# Side-chain swaps in an antibody Fv against a thioredoxin-related protein

The binder covered a patch of helices and loops on a thioredoxin-related protein from Rhodobacterales, where exposed aromatic and aliphatic side chains lay among several acidic ones. All structures and binding outcomes here were computed, not measured.

Target sequence: MLFTRRFLLTALGAATVASGLSVGPAKAQASATQVPKGLVLVMFEQQGCPYCAAWNRDVGPTYSKTKEGQAAPLYRRDIHDPIPSGMKLTSPPQFTPTFVLLEDGTEVGRIQGYPGADFFWALLDGLLKKTKAAPPKA

Starting Fv: VH: QVQLVQSGAEVKKPGASVKVSCKASGYNFTRHSIHWVRQAPGQGLEWMGRIFPLSAIIKYAPRLQDRVTMTRDTSTSTVYMELSSLRSEDTAVYYCARRNVDGVDYWGQGTTVTVSS VL: DVVMTQSPLSLPVTLGQPASISCKSSQSLLFPDGINFLNWFQQRPGQSPRRLIYWASNRDSGVPDRFSGSGSGTDFTLKISRVEAEDVGVYYCMQELFDPATFGQGTRLEIK

Co-folded model of the target and the binder:
């Protein structure tokens, strides 16, 4: 599922994909040093995670169409992947799913776990207010 | 302020259906589940299900899933619960309740449904 | 289904004395983020339920400080330090972590 897309890209990137393969390099994930610019929501996930599956069913299909999802596009990472050096997290994520709201690579806050859509949306709205209602800090 | 206002009391015969409404105000309607909970006379609280209005994802209590239908109208901020094939043991007060990050926090005033022959 | 078991089911209390209500869950309600998904409600005669405690130990707005919640995992307690006449009613614990959401049977508190 989510893991299988990442592993396909790894093999092709080393093979100089000029041979006409249908999958482009690195389109499924960021490099170890690459950090998304602006406001993004990073979902740390793993294969076989029941709460990840619940989020994907409940929220995933509509997330990108909401004002929140347009303001903070979703990026997915396997929780076992190395954290890019430019991604400044308060602490390594400890379980899945963990959602981290980043602003220019720096953690604004996180949502740990997914016990239901109400939980997710209420906490996300709270995190987004820290970025929209507050003036920029020096 | 959060407010949940339910439709009025109903008297029904066995085998009929009842549809109870719950109109929400004072918060972002689509981002909070509405639960339905009923209470038979002198009895405890029984969870019937919930609906999340943004996506219309519904979870029904397994004991009731063949007879209960939940819907919502986002244009009127209203959720509905319909219970079919009514029996005398369905006589109860039916509550809607809003869920927040910290769980159910606000309850409607309740709707008494009486099923009698 | 997660079974929520309250004890006692009937609680006669002398006015001004403490009261304690137990709620036990058949599964742990402790989520990995440290939150216990257990809430307490009071239902006065003829009224809708009112939330007293959320996440096991947090008093809701407007709830008197004589009410407190404690416990973690599977064992939870609601305490009233000094029972007042207005505390008469039925008290419910509720879990919402697992579907279906489930309530305890209720504890009827009366002044004896």
């Amino acid at each position: 599922m989510l893991f299988t897309r990442r592993f396909l890209l790894t093999a092709l990137g080393a093979a100089t994909v000029a041979s006409g393969l249908s999958v482009g390099p690195a389109k499924a994930q960021a490099s170890a040093t690459q950090v998304p610019k602006g406001l993004v929501l990073v979902m740390f996930e793993q294969q076989g995670c029941p709460y990840c599956a619940a989020w994907n069913r409940d929220v995933g299909p509509t997330y990108s169409k909401t004002k929140e999802g347009q303001a903070a596009p979703l990026y997915r990472r396997d929780i076992h992947d190395p954290i890019p050096s430019g991604m400044k997290l308060t602490s390594p994520p400890q379980f899945t799913p963990t959602f981290v709201l980043l602003e220019d690579g720096t953690e604004v806050g996180r949502i740990q776990g997914y016990p239901g859509a109400d939980f997710f949306w209420a906490l996300l709205d709270g995190l987004l207010k820290k970025t929209k209602a507050a003036p920029p800090k020096a | 302020q959060v407010q949940l206002v339910q439709s009025g009391a109903e008297v029904k015969k066995p085998g009929a259906s009842v549809k109870v409404s719950c109109k929400a105000s004072g918060y972002n309607f689509t981002r909070h589940s509405i639960h339905w909970v009923r209470q038979a006379p002198g009895q405890g609280l029984e969870w019937m299900g919930r609906i999340f209005p943004l996506s219309a994802i519904i979870k029904y209590a397994p004991r009731l899933q063949d007879r209960v239908t939940m819907t919502r109208d986002t244009s009127t901020s209203t959720v509905y619960m319909e219970l079919s094939s009514l029996r005398s043991e369905d006589t109860a007060v039916y509550y809607c309740a809003r869920r927040n990050v910290d769980g159910v926090d606000y309850w409607g005033q309740g709707t008494t449904v009486t099923v009698s022959s | 289904d997660v079974v929520m078991t309250q004890s006692p089911l009937s609680l006669p209390v002398t006015l001004g004395q403490p009261a304690s209500i137990s709620c036990k869950s058949s599964q742990s309600l402790l989520f990995p983020d440290g939150i216990n998904f257990l809430n307490w409600f009071q239902q006065r005669p003829g009224q809708s339920p009112r939330r007293l405690i959320y996440w096991a130990s947090n008093r809701d707005s407007g709830v008197p400080d004589r009410f407190s919640g404690s416990g973690s995992g599977t064992d939870f307690t609601l305490k009233i330090s000094r029972v007042e006449a207005e505390d008469v009613g039925v008290y419910y614990c509720m879990q919402e972590l697992f579907d279906p959401a489930t309530f305890g049977q209720g504890t009827r508190l009366e002044i004896k």

HC and LC mark the binder's heavy and light chains, each numbered sequentially rather than by an antibody scheme. Every variant was made from, and compared with, the best design so far: the incumbent.

## 1. HC Ile57Ser

With HC Ile57Ser, predicted affinity rose. In CDR-H2, isoleucine had only grazed target Asp58, whereas serine packed against it and formed a hydrogen bond. A small hydroxyl probably suited this acidic neighbour better than a branched hydrocarbon did.

HC Ser55 also gained a hydrogen bond to the backbone of target Asp58, and HC Lys59 no longer sat near the similarly charged target Arg57, although HC Val101 lost contact with target Leu123. The swap was carried forward.

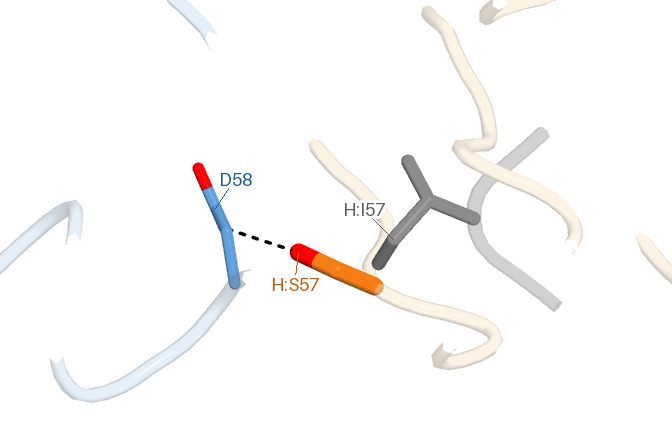
HC Ile57Ser beside target Asp58, with the old side chain in gray, the new one in orange and the target in blue. In every panel, a dashed line is a polar contact in that particular model; only those that persist from model to model count as bonds in the text.

## 2. HC Val101Lys

Introducing HC Val101Lys raised modelled binding. Valine in CDR-H3 had rested against target Phe119 and Ala122, and lysine kept both while also reaching Leu123. Its long methylene chain may have served as extra nonpolar surface along this helix. This variant became the incumbent.

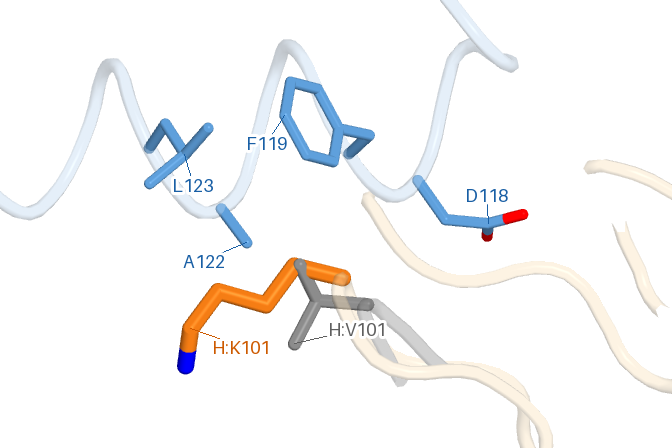
HC Val101Lys with target Asp118, Phe119, Ala122 and Leu123.

## 3. HC Leu54Phe

With HC Leu54Phe in place, the binder was predicted to bind far worse. Leucine in CDR-H2 had nestled against target Thr66 and Trp121. The variant gave no reliable bound structure, so a poor fit of the larger, rigid ring could only be inferred.

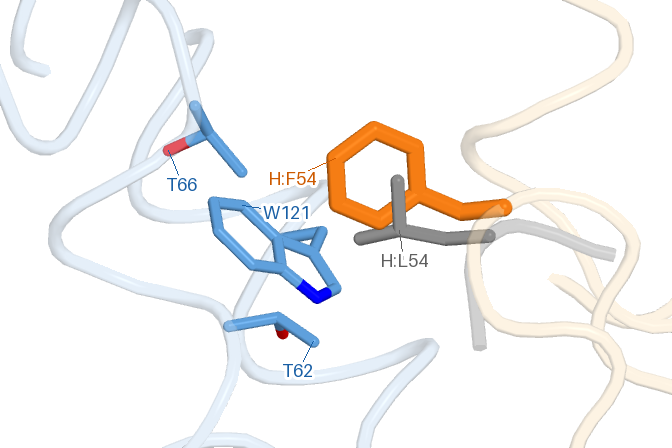
HC Leu54Phe laid onto the incumbent's pose, with target Thr62, Thr66 and Trp121.

## 4. HC Leu54His

The computed verdict on HC Leu54His was strongly detrimental. The binder could not be placed with confidence. A flat, polar imidazole was presumably a poor substitute for leucine's aliphatic contact with target Thr66 and Trp121.

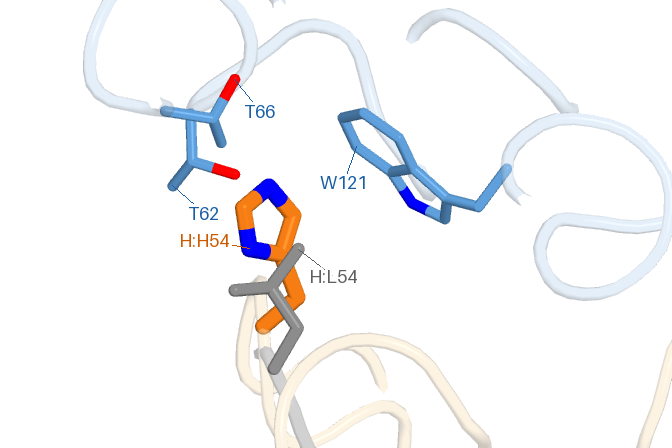
HC Leu54His with target Thr62, Thr66 and Trp121.

## 5. HC Lys101Asp

The HC Lys101Asp variant lost much of its predicted affinity. Lysine had lain along target Phe119, Ala122 and Leu123, while aspartate yielded no trustworthy complex. It offered little hydrocarbon for packing, and its charge may have been repelled by nearby target Asp118.

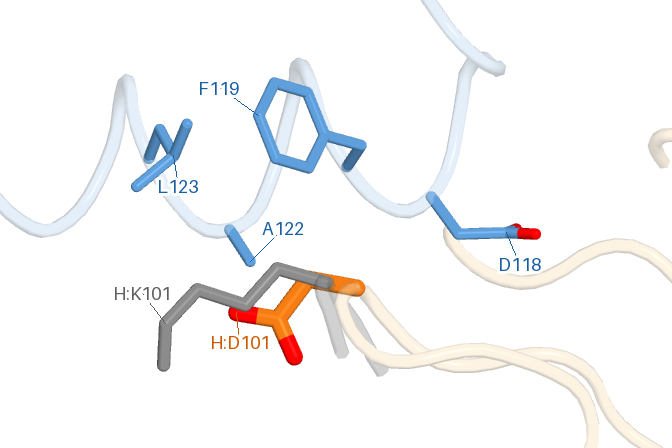
HC Lys101Asp with target Asp118, Phe119, Ala122 and Leu123.

## 6. HC Arg31Trp

With HC Arg31Trp, computed affinity fell sharply. This CDR-H1 arginine had done two jobs, forming a salt bridge with target Glu68 and leaning against Trp121. Tryptophan could in principle pack but could not pair charges, a likely cause of the loss, though its placement remained uncertain.

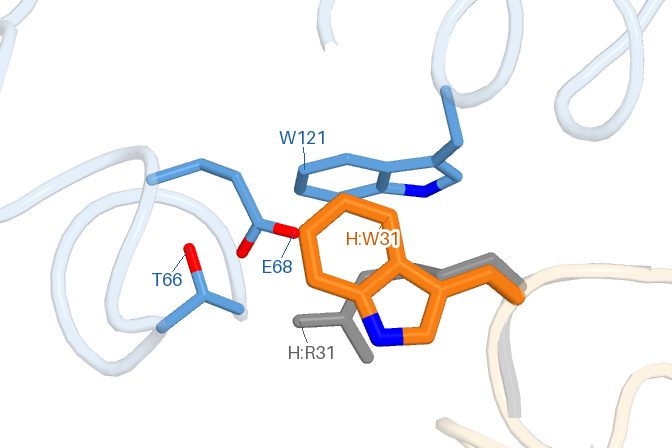
HC Arg31Trp laid onto the incumbent's pose, with target Thr66, Glu68 and Trp121.

## 7. HC Ser33Arg

Introducing HC Ser33Arg lowered predicted binding. Serine in CDR-H1 had hydrogen-bonded to target Asp118 through both backbone and side chain. Arginine kept the backbone bond and replaced the hydroxyl's bond with packing and a salt bridge, but HC Phe52 lost contact with target Trp121. Accommodating the bulk apparently cost more than the new charge pair returned.

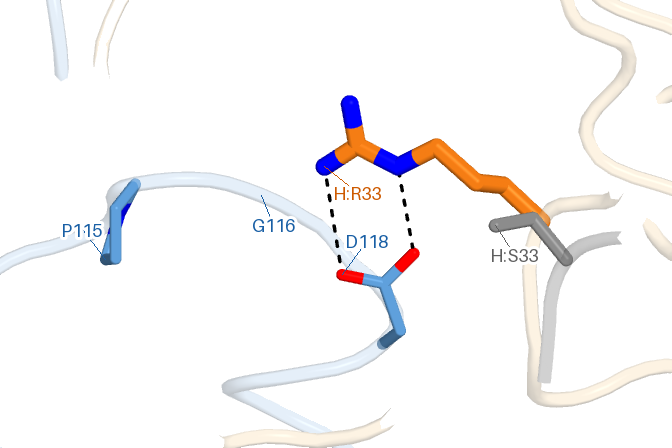
HC Ser33Arg with target Pro115, Gly116 and Asp118.

## 8. HC Arg99Asn

With HC Arg99Asn in place, the binder was expected to bind about the same. Arginine in CDR-H3 had packed against target Asp118 and formed a salt bridge with it. Asparagine kept the packing and supplied a hydrogen bond, suggesting that a well-placed neutral donor could stand in for the charge. The incumbent kept its arginine.

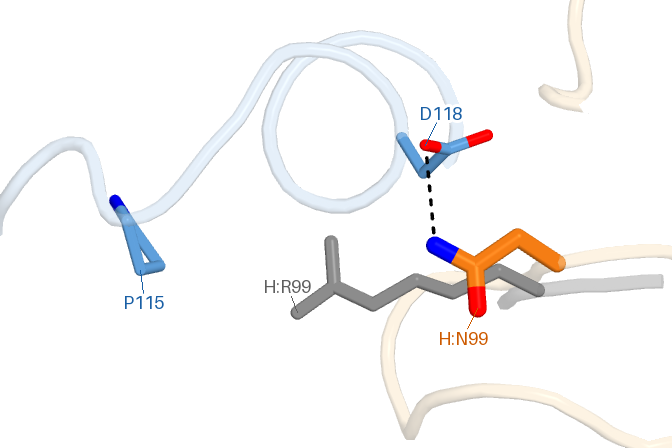
HC Arg99Asn with target Pro115 and Asp118.

## 9. HC Ser33Val

HC Ser33Val was judged highly detrimental to modelled binding. No dependable pose emerged. Valine lacked the hydroxyl that had bonded to target Asp118, and probably put nonpolar bulk where the carboxylate needed a partner.

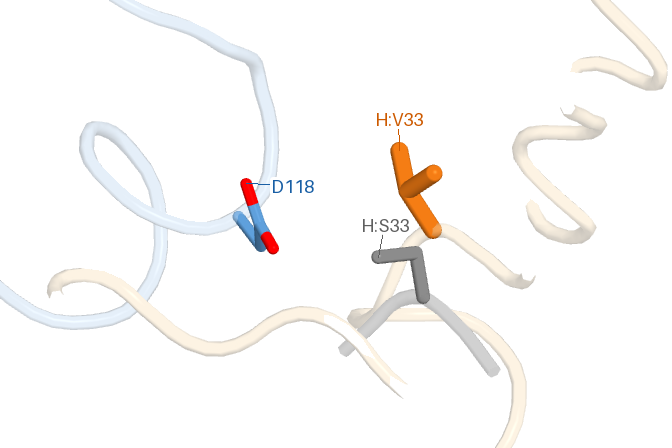
HC Ser33Val with target Asp118.

## 10. LC Trp55Phe

The LC Trp55Phe variant lost predicted affinity. Neither ring at this CDR-L2 position touched the target consistently, so the contacts did not explain the result. Tryptophan may have supported neighbouring loops, and it was retained.

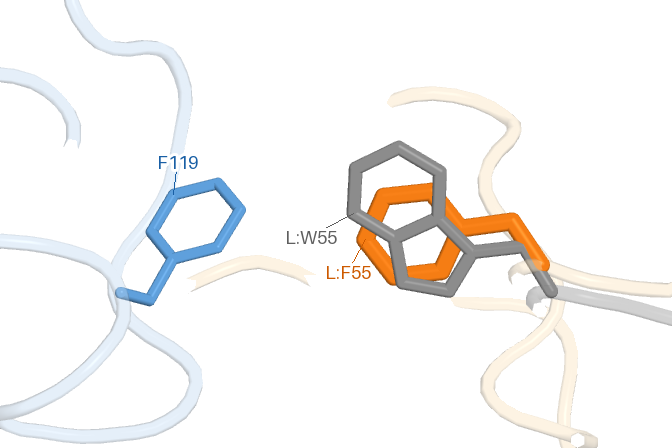
LC Trp55Phe with target Phe119.

## 11. HC Arg31Asn

With HC Arg31Asn, expected affinity dropped steeply. The bound arrangement was unresolved, but a short, neutral amide seemed unlikely to replace either arginine's salt bridge to target Glu68 or its packing against Trp121. Like tryptophan, it removed the positive charge.

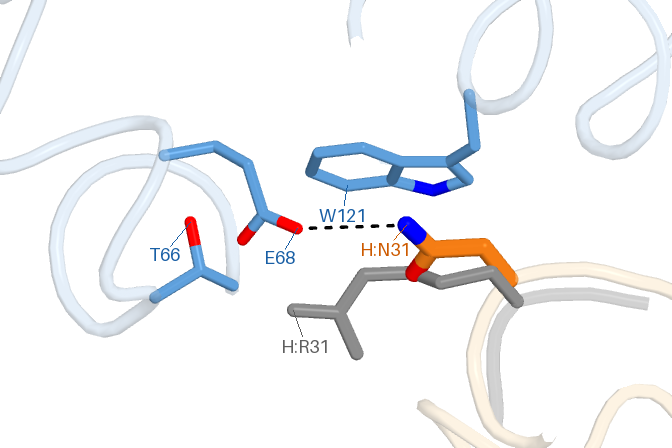
HC Arg31Asn with target Thr66, Glu68 and Trp121.

## 12. HC Arg99His

Introducing HC Arg99His greatly weakened computed binding. Arginine had paired with target Asp118, whereas histidine gave no credible complex. Because neutral asparagine had been tolerated, lost charge alone was an unlikely explanation. The ring's shape or hydrogen-bonding geometry more plausibly failed to fit.

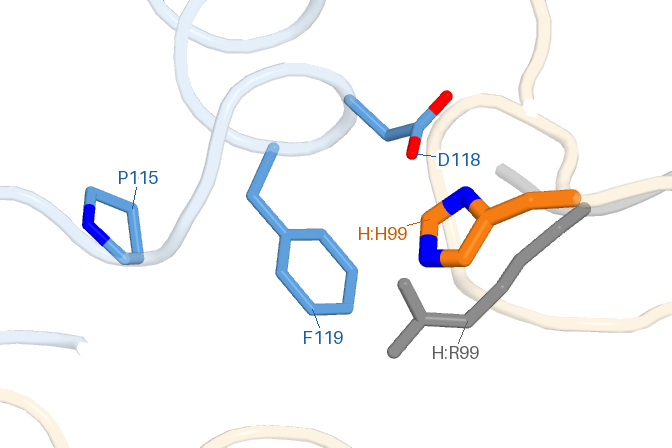
HC Arg99His with target Pro115, Asp118 and Phe119.

## 13. HC Leu54Ser

With HC Leu54Ser in place, the binder was modelled as binding much worse. Its position on the target was uncertain. Serine was probably too small and polar to cover target Thr66 and Trp121 as leucine had.

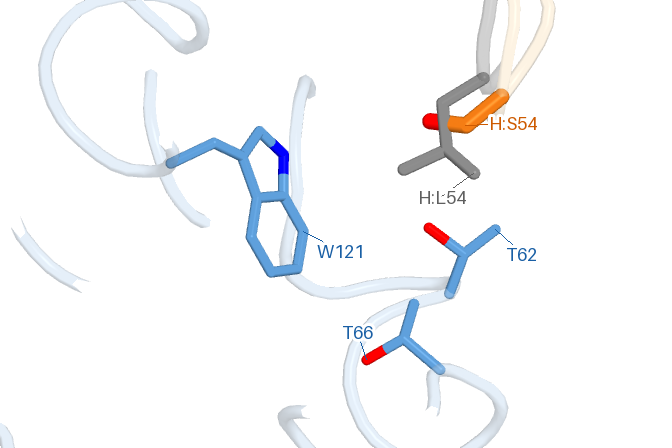
HC Leu54Ser with target Thr62, Thr66 and Trp121.

## 14. HC Leu54Asn

The predicted verdict on HC Leu54Asn was severely detrimental. No reliable structure showed what became of the contacts with target Thr66 and Trp121. Asparagine roughly matched leucine's size, which pointed to polarity as the problem. Together with the phenylalanine result, this suggested that both shape and hydrophobicity mattered here.

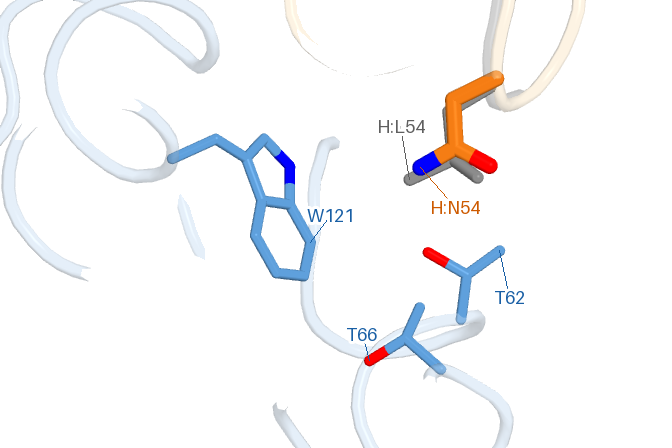
HC Leu54Asn laid onto the incumbent's pose, with target Thr62, Thr66 and Trp121.

## 15. LC Asp99Glu

The LC Asp99Glu variant gained a great deal of predicted affinity. Neither acid in CDR-L3 made a lasting target contact, and the differences appeared in the heavy chain. HC Arg50 gained a salt bridge to target Asp58, HC Ser57 picked up packing against the same residue, and HC Arg99 gained a hydrogen bond to the backbone of target Pro115. HC Phe52 lost its contact with target Asp118.

The extra methylene may have adjusted how the two chains' loops sat together, though the contacts did not establish a mechanism. This variant became the incumbent.

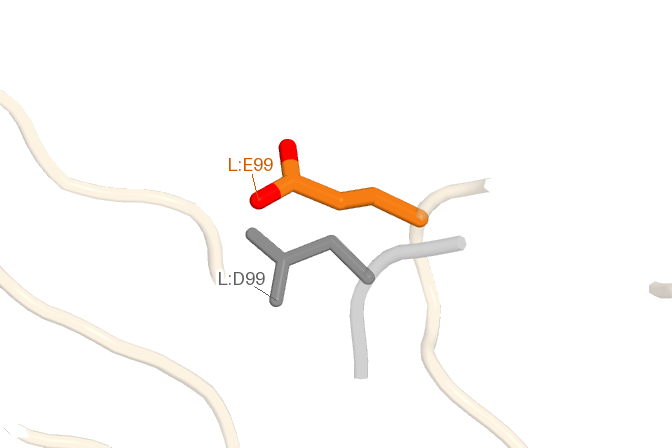
LC Asp99Glu, with no target residue close enough to be drawn.

## 16. LC Pro32Gln

With LC Pro32Gln, predicted affinity stayed about where it was. Both residues at this CDR-L1 position lay against target Phe95 and Gln112, which may explain the tolerance. LC Phe31 lost contact with target Gln112, and LC Ile35 with target Phe119, at no evident cost. Proline was kept.

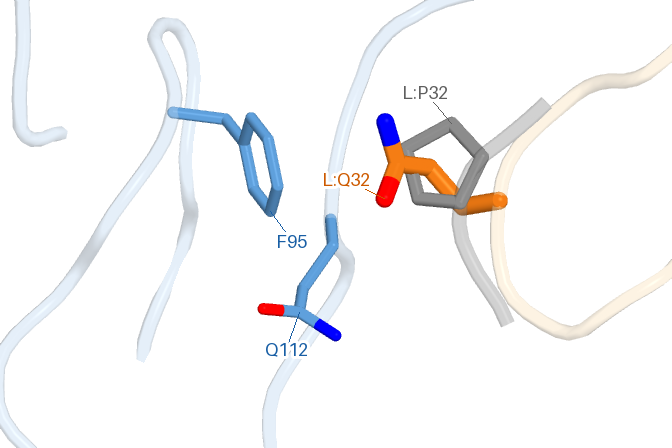
LC Pro32Gln with target Phe95 and Gln112.

## The resulting design and the target's preferences

The best design combined HC Ile57Ser + HC Val101Lys + LC Asp99Glu. It was predicted to bind far better than the start, with a confidently modelled interface.

Final Fv: VH: QVQLVQSGAEVKKPGASVKVSCKASGYNFTRHSIHWVRQAPGQGLEWMGRIFPLSASIKYAPRLQDRVTMTRDTSTSTVYMELSSLRSEDTAVYYCARRNKDGVDYWGQGTTVTVSS VL: DVVMTQSPLSLPVTLGQPASISCKSSQSLLFPDGINFLNWFQQRPGQSPRRLIYWASNRDSGVPDRFSGSGSGTDFTLKISRVEAEDVGVYYCMQELFEPATFGQGTRLEIK

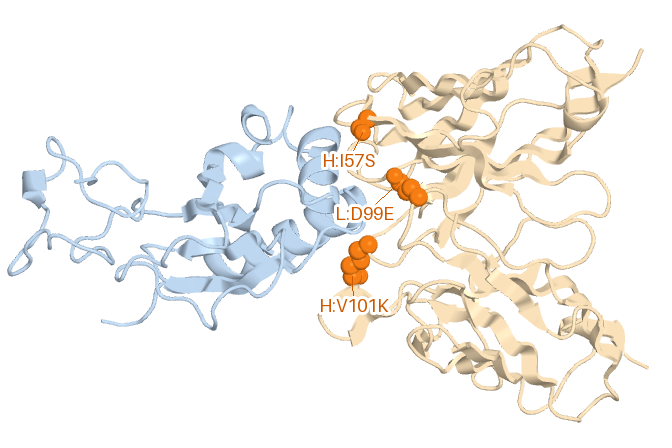
The whole final complex, with the target in pale blue, the binder in pale orange and side chains that differ from the start as orange spheres.

The predictions favored well-fitted polar partners for the target's acids: HC Arg31 for Glu68, HC Arg50, Ser55 and Ser57 around Asp58, and HC Ser33 and Arg99 for Asp118. Asparagine served about equally well at HC 99 when it was tried.

On the nonpolar surface, they favored aliphatic HC Leu54 against target Trp121, alongside HC Phe52, and the long HC Lys101 against target Phe119 and Ala122. LC Phe31 and Phe37 covered target Pro115 and Phe119 but were never varied, while LC 32 accepted proline or glutamine. Away from direct contact, tryptophan was preferred at LC 55 and glutamate at LC 99.

The swaps to avoid, by these predictions, were rings or small polar residues at HC 54, neutral replacements for HC Arg31, larger side chains at HC 33, histidine at HC 99 and aspartate at HC 101.